Side-chain substitutions in a minibinder against a Flavobacteriaceae secreted protein

The surface covered on the target, a secreted protein from Flavobacteriaceae, consists of strands bearing aromatic and charged side chains, bordered by loops. The binder is a 91-residue miniprotein. All structures here are predicted, and the outcomes are computed from their interfaces rather than measured.

Target sequence, possibly one domain of the protein: MYKKALIFLGLCAAMVSCTSDEENPFLITPTQVGPLKKEVKINQLDSIFQNDSIVRQTSGPDDFRSTDEIKIFGEDGAALMSLEPLQEFDSTSTIGYIRILDARYETKNGLNVNSTFKDIMENYTISRIENTINSAVVFLDEINAYITIDKTQLPSNLRYDTDSKIMASQIPDDAKIKYFMIYWN

Starting binder: MIIIKMYKDNNKPPLELYLDKNGLGLKDSNGQEAEIDDPEVLALLGPTEKGKLMKKLLEVAKSDLSEEERNKKLEEIRKEFKFDRIEYIKE

Backbone model:
Amino acid sequence: MYKKALIFLGLCAAMVSCTSDEENPFLITPTQVGPLKKEVKINQLDSIFQNDSIVRQTSGPDDFRSTDEIKIFGEDGAALMSLEPLQEFDSTSTIGYIRILDARYETKNGLNVNSTFKDIMENYTISRIENTINSAVVFLDEINAYITIDKTQLPSNLRYDTDSKIMASQIPDDAKIKYFMIYWN
Amino acid sequence: MIIIKMYKDNNKPPLELYLDKNGLGLKDSNGQEAEIDDPEVLALLGPTEKGKLMKKLLEVAKSDLSEEERNKKLEEIRKEFKFDRIEYIKE
Repeated sequence: MYKKALIFLGLCAAMVSCTSDEENPFLITPTQVGPLKKEVKINQLDSIFQNDSIVRQTSGPDDFRSTDEIKIFGEDGAALMSLEPLQEFDSTSTIGYIRILDARYETKNGLNVNSTFKDIMENYTISRIENTINSAVVFLDEINAYITIDKTQLPSNLRYDTDSKIMASQIPDDAKIKYFMIYWN
Repeated sequence: MIIIKMYKDNNKPPLELYLDKNGLGLKDSNGQEAEIDDPEVLALLGPTEKGKLMKKLLEVAKSDLSEEERNKKLEEIRKEFKFDRIEYIKE
């Protein structure tokens, strides 16, 4: 009986290691990035990430800098995400933008920072592709996300043309994500 | 190459938007490149104060404006966003 109890105990440990999506601390949904939910305010981040490191820029509103960027690092020191409030330098603001930095963050269909353009096309409806100087910007409105693909990965006829519409068929299947961004609002 | 430097305080480094053969970029007053803030994406995503600033700066950087028209638009930006001084450099 105790040998069966030891096996059972080991199985319980394995079952804890094989957690469901409901307990996945790295799940991305349209309203959530792990423990971070869309309605969370900046002044609640310490409570939500109490075992993690939160690094904020030292420059404040008096400096009118480009960014009020907040980086979250896991207990192991891994960069998890960068985020920016919707209203900069306002501790009561909700979150406007999140850059996903860690590949453990995945959508239900398995989209993460290591995904290719083929993975995106196979699992999501592309809402639009914007042609910018730096990037093809691929919008995935169903999950409040966009990804960027560096212009250097595109055929040469698209790299320097910012006026033409970029079609999905013109982006290589193996094109890599430069930025995986969540936008809330 | 086009560089637009925006000084909140004349005694501090500026916010800098630049456009060159390698692309468009934004440096903060610490000289750090913005990792989240692609200027064109910010202009696309909506009417935030940062997005409005980027949209107006991009009009200046991407348009073939006369010097008079350019300086007028930059002075409008300076007043609206409360910078002390804006410099425009074209090389």

The first design changes binder leucine 15 to arginine, alanine 34 to serine and aspartate 38 to asparagine. Leu15, on the second strand, rests against target Ser66; in a loop, Ala34 has no steady partner and Asp38 grazes target Asn134. The modelled interface improves greatly, and this becomes the running best. Arg15 forms a salt bridge with target Glu88 and a hydrogen bond to the Ser66 backbone, Ser34 hydrogen-bonds to target Glu69, and Asn38 remains peripheral. Pairing with these acidic groups probably helps, although this comparison cannot apportion credit.

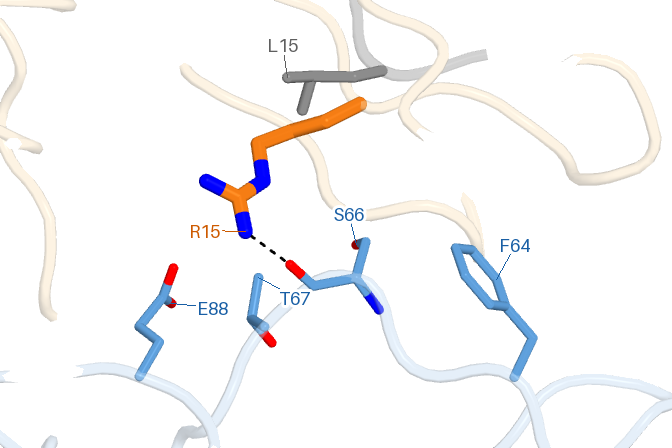
Leucine 15 to arginine, with the old side chain gray, the new one orange, and target Phe64, Ser66, Thr67 and Glu88 blue. Only one of the repeated predictions is pictured each time, with dashes for its possible hydrogen bonds; the text counts only contacts that most of the models share.

The next design changes leucine 19 to tryptophan on the same strand, where Leu19 only brushes target Ile133. It ranks better and is carried forward as the running best. Trp19 packs against Ile133, suggesting that the larger ring spans a gap left by leucine.

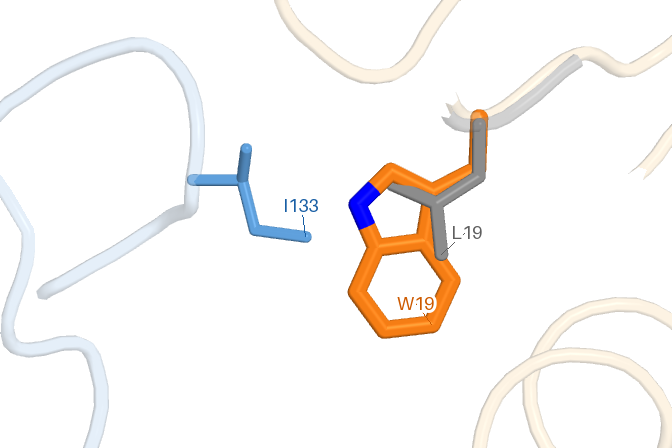
Leucine 19 to tryptophan, beside target Ile133.

Asparagine 30 to tyrosine alters a loop residue that hydrogen-bonds to the target's Thr58 backbone and touches Ser59. The substitution is predicted to be neutral and is not kept. Tyr30 lies against target Ser59, Gly60 and Phe64 and bonds to the Phe64 backbone, apparently trading contacts of similar worth.

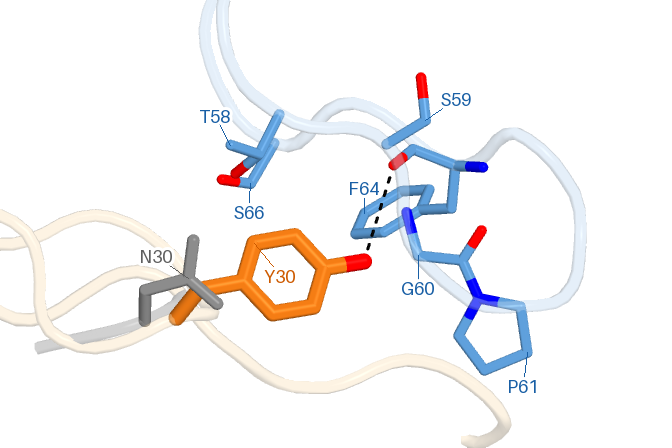
Asparagine 30 to tyrosine, near target Thr58, Ser59, Gly60 and Phe64.

On the third strand, glycine 23 to isoleucine adds bulk where the binder skims target Ile133 and Asn134. The design ranks far worse. Ile23 gains no real packing, and binder Trp19 loses Ile133, so the branched side chain may disturb its neighbours.

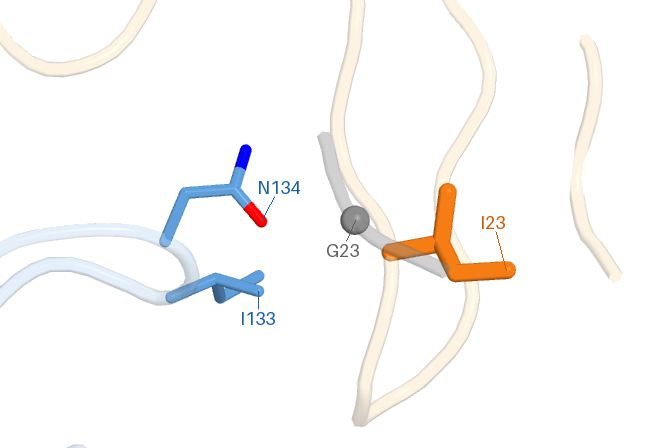
Glycine 23 to isoleucine, with target Ile133 and Asn134.

Isoleucine 36 to arginine replaces a loop residue nestled among target Glu69, Ser82, Leu83, Glu84 and Met181. The modelled interface deteriorates sharply. The binder shifts, and Arg36 retains only Met181. Despite the nearby acids, this site seems to prefer a compact hydrophobic group.

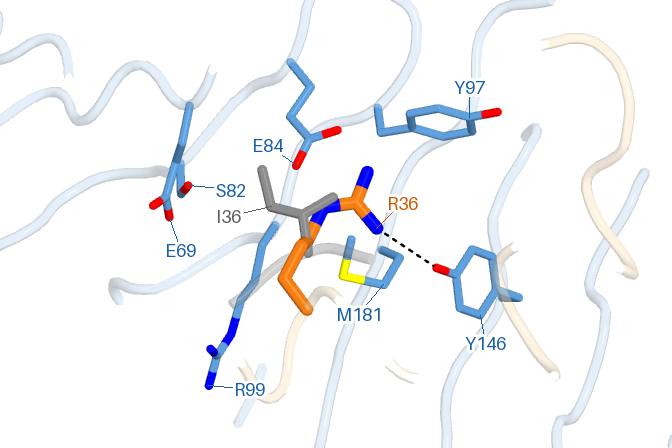
Isoleucine 36 to arginine, among target Glu69, Ser82, Glu84 and Met181.

In the first helix, glutamate 40 to leucine changes a residue that lies against target Thr132 and Ile133 and hydrogen-bonds to the latter's backbone. This is predicted to be strongly deleterious. The binder can no longer be placed reliably, perhaps because a leucine side chain cannot accept that bond.

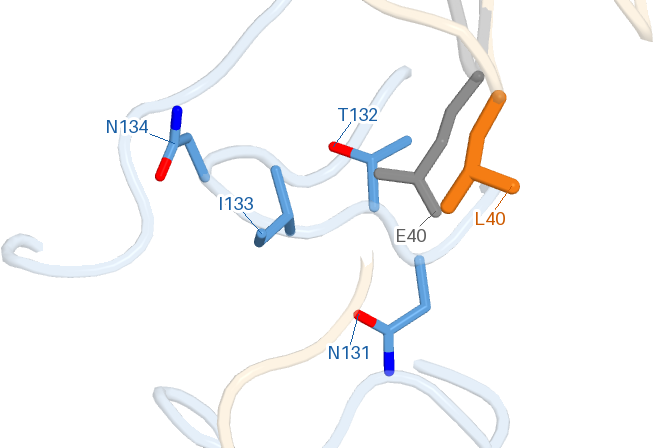
Glutamate 40 to leucine, beside target Thr132 and Ile133.

Arginine 15 to leucine restores the starting residue in place of one that touches target Thr67 and pairs with Glu88. The design ranks far below the running best. Leu15 meets target Arg65 in a shifted pose, and several contacts with target Phe64 disappear. This isolated reversal shows that Arg15 matters in the model, probably through its salt bridge.

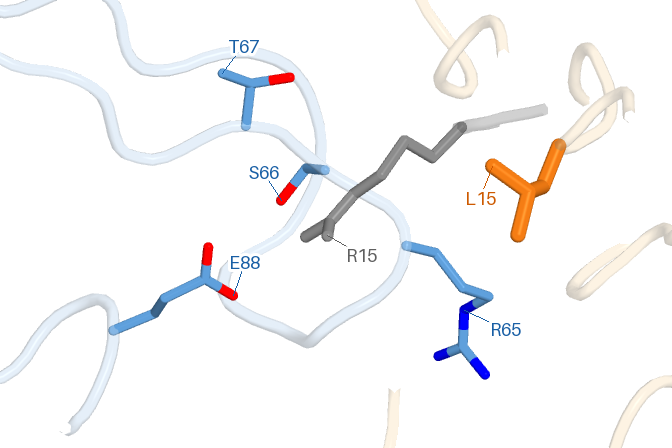
Arginine 15 to leucine, with target Arg65, Thr67 and Glu88.

Another design combines arginine 15 to tyrosine, leucine 44 to histidine and leucine 45 to histidine. Arg15 pairs with target Glu88; on the first helix, Leu44 contacts target Arg128 and Glu130, and Leu45 sits among target Tyr97, Phe139, Tyr146 and Tyr183. Predicted binding diminishes greatly, and no dependable pose emerges. Both the lost charge and added polarity at the aromatic patch could contribute.

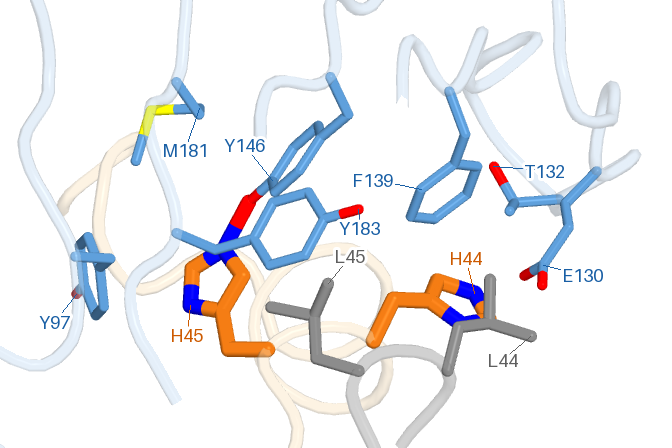
Leucines 44 and 45 to histidine, near target Tyr97, Glu130, Phe139, Tyr146 and Tyr183.

Glutamate 35 to histidine affects a loop residue that forms a salt bridge with target Lys71 and hydrogen bonds with Ser82 and Arg99. The result ranks far worse, with the binder's placement uncertain. Mostly uncharged, histidine presumably cannot replace a carboxylate beside these basic residues.

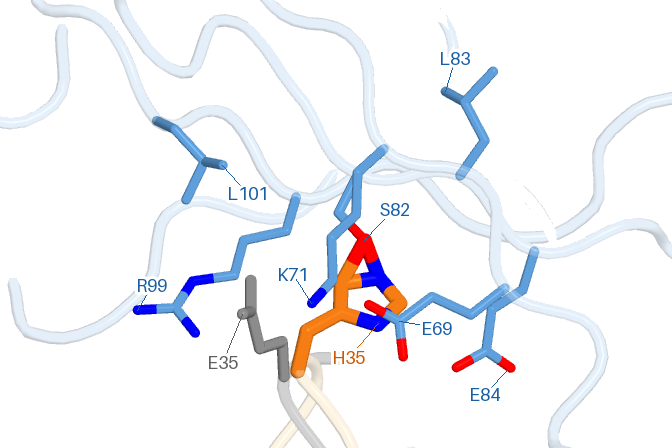
Glutamate 35 to histidine, with target Lys71, Ser82 and Arg99.

Arginine 15 to histidine, serine 29 to valine and leucine 45 to tyrosine come together. The original residues engage, respectively, the target's Glu88, its Phe64 and Ser66, and its aromatic patch. The modelled interface deteriorates markedly. In a displaced pose, His15 touches Phe64, Val29 has no stable partner, and Tyr45 bonds to target Arg128 and Glu130 while keeping only Phe139 of the patch. Any of these changes could be responsible.

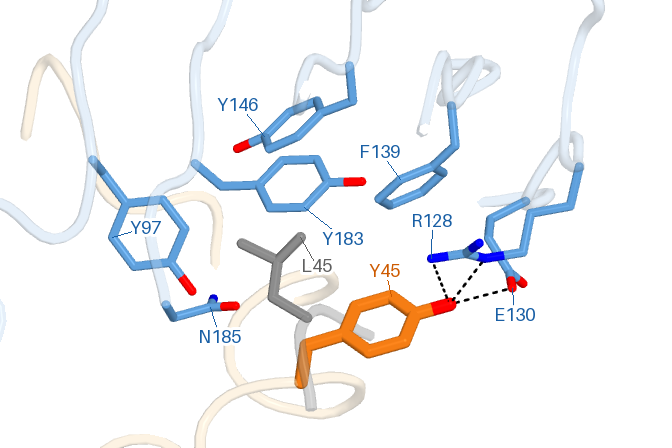
Leucine 45 to tyrosine, near target Tyr97, Arg128, Glu130 and Phe139.

In the binder's loops, lysine 12 to arginine accompanies glutamate 35 to glutamine and aspartate 37 to glycine. Lys12 touches target Phe64, Glu35 pairs with target Lys71, and Asp37 lies near the target's like-charged Glu69 and Glu84. The combination is predicted to be highly deleterious. Arg12 and Gln35 make only glancing contacts, and Gly37 none that persist. Losing the salt bridge may outweigh any relief of repulsion, though the effects are not separable.

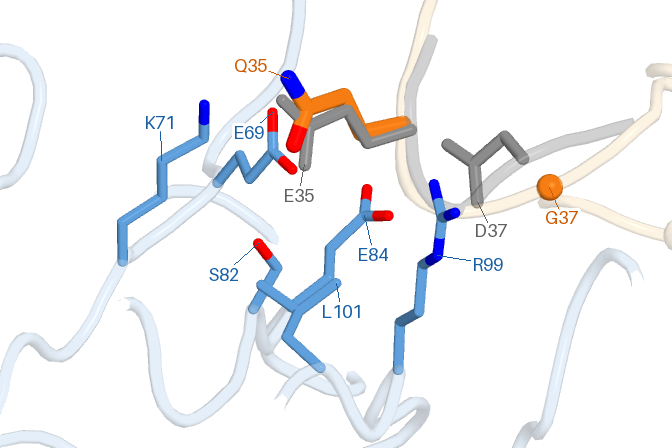
Glutamate 35 to glutamine and aspartate 37 to glycine, with target Glu69, Lys71, Glu84 and Arg99.

Proline 13 to phenylalanine replaces a loop residue resting on target Phe64. The design ranks worse. Phe13 finds no lasting contact, and binder Lys12 and Ser29 also lose Phe64, suggesting that proline's rigidity helps organise this region.

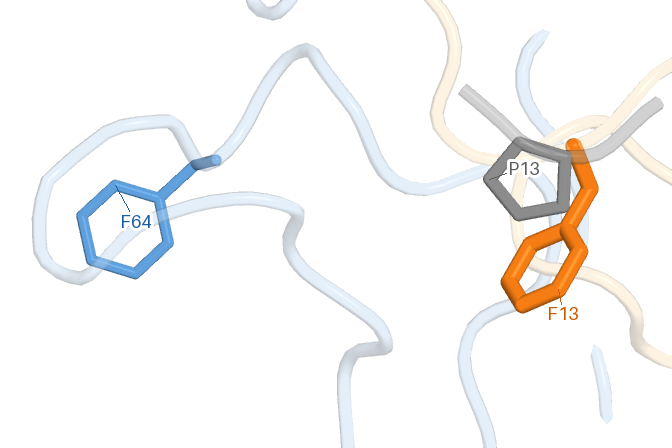
Proline 13 to phenylalanine, beside target Phe64.

Tryptophan 19 to tyrosine is tried with asparagine 38 to tyrosine and, in the second helix, lysine 62 to methionine. Trp19 covers target Ile133, which Lys62 grazes, while Asn38 skims target Asn134. Together they are predicted to diminish binding greatly. Tyr19 retains Ile133 and the other two remain marginal, so the local contacts offer no explanation, although binder Pro13 and Ser29 lose target Phe64.

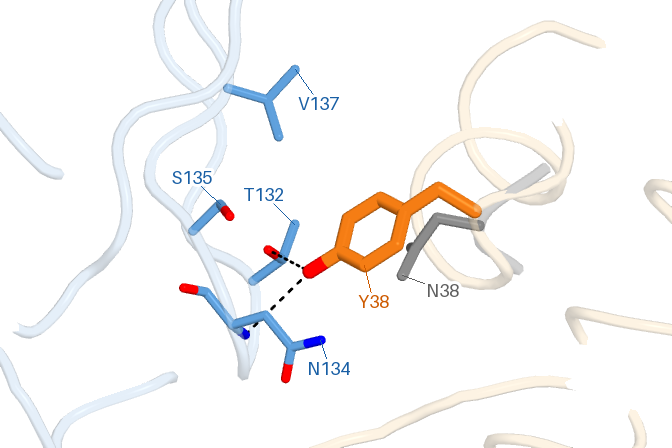
Asparagine 38 to tyrosine, near target Thr132, Asn134, Ser135 and Val137.

The next design joins serine 29 to asparagine, asparagine 30 to serine and aspartate 37 to lysine. Ser29 and Asn30 hydrogen-bond to target Ser66 and Thr58, respectively, and Asp37 faces acidic residues. It ranks far worse. Asn29 turns to target Asp63 and Arg65, Ser30 disengages, and Lys37 touches target Thr67 without forming a salt bridge. Rearranged loop contacts may account for the decline.

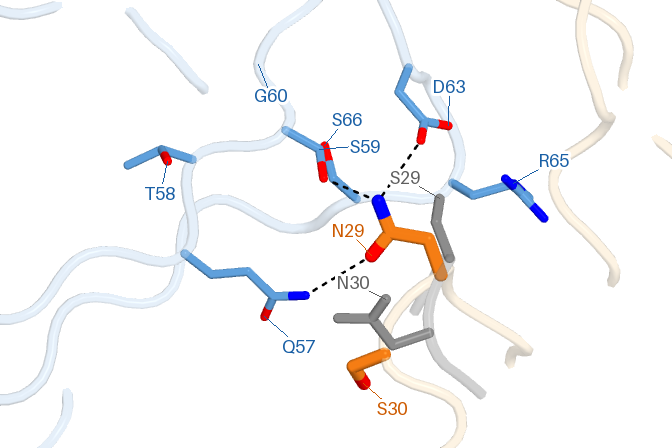
Serine 29 to asparagine and asparagine 30 to serine, with target Thr58, Asp63, Arg65 and Ser66.

Glutamate 40 to tyrosine revisits the residue bonded to the target's Ile133 backbone. The substitution is predicted to be severely deleterious, and the model settles on no reliable arrangement. A bulky phenol seems unable to stand in for the carboxylate.

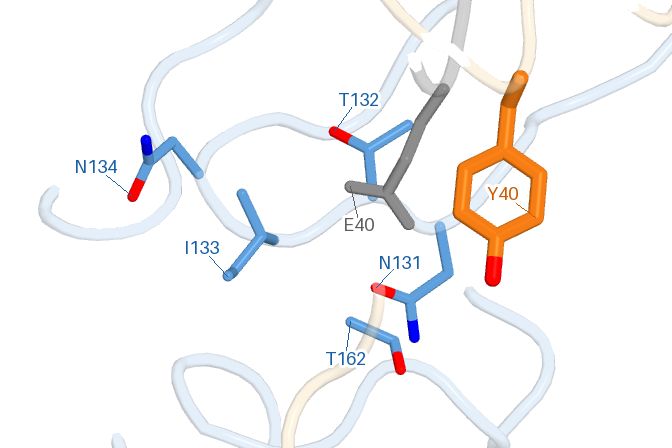
Glutamate 40 to tyrosine, near target Thr132, Ile133 and Thr162.

Glutamate 40 to lysine reverses the charge against target Thr132 and Ile133. The modelled interface deteriorates greatly. Lys40 bonds to the backbones of target Asn131 and Thr162, the binder moves, and its Trp19 and Leu24 leave Ile133. All three replacements are consistent with a need for glutamate's particular shape and hydrogen-bond acceptor.

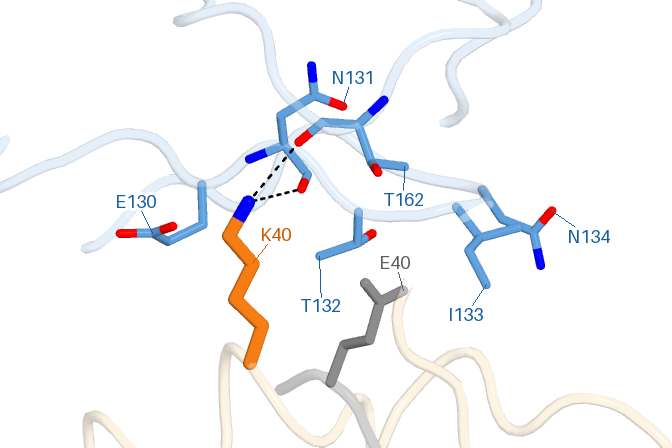
Glutamate 40 to lysine, with target Asn131, Ile133 and Thr162.

Leucine 45 to valine shortens the side chain lying against target Tyr97, Phe139, Tyr146 and Tyr183. This design ranks far worse. Val45 loses Tyr146 and a backbone hydrogen bond to target Asn185, while binder Arg15 loses its salt bridge. Alongside the less conclusive histidine and tyrosine combinations, this suggests that the patch suits leucine's reach and nonpolar shape.

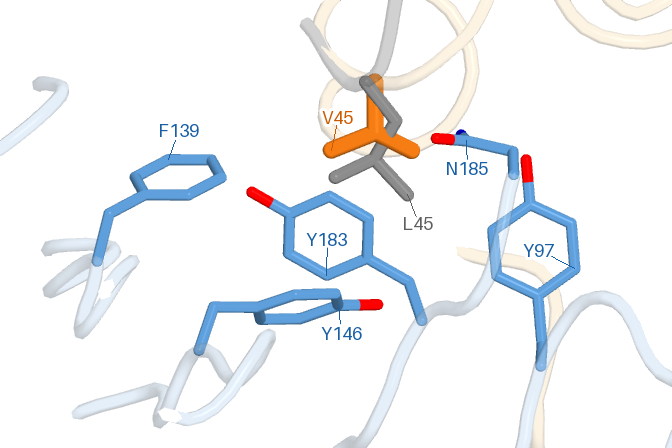
Leucine 45 to valine, among target Tyr97, Phe139, Tyr146 and Tyr183.

The best overall is the second design, carrying Arg15, Trp19, Ser34 and Asn38. It ranks far better than the start, and its interface is predicted with confidence.

Final binder: MIIIKMYKDNNKPPRELYWDKNGLGLKDSNGQESEIDNPEVLALLGPTEKGKLMKKLLEVAKSDLSEEERNKKLEEIRKEFKFDRIEYIKE

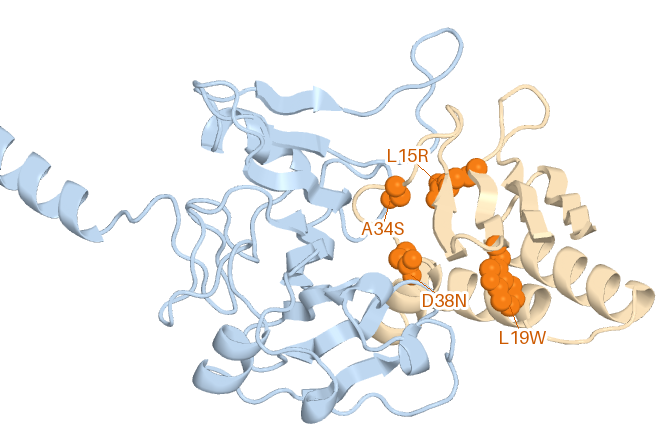
The final complex, with the target pale blue, the binder pale orange and side chains that differ from the start as orange spheres.

The predictions favor a binder with closely fitted hydrophobic side chains: Leu45 in the target's aromatic patch, Ile36 against target Leu83 and Met181, and the broad ring of Trp19 on target Ile133. Around these they favor specific polar partners, with Arg15 for target Glu88, Glu35 for target Lys71, and Glu40 for the target's Ile133 backbone. Binder Pro13 and probably Ser29 support contact with the target's Phe64 loop, while position 30 accepts asparagine or tyrosine. The models argue against bulk at binder position 23, a long charged residue at 36, a shorter one at 45, and removal of the positive charge at 15 or the carboxylates at 35 and 40.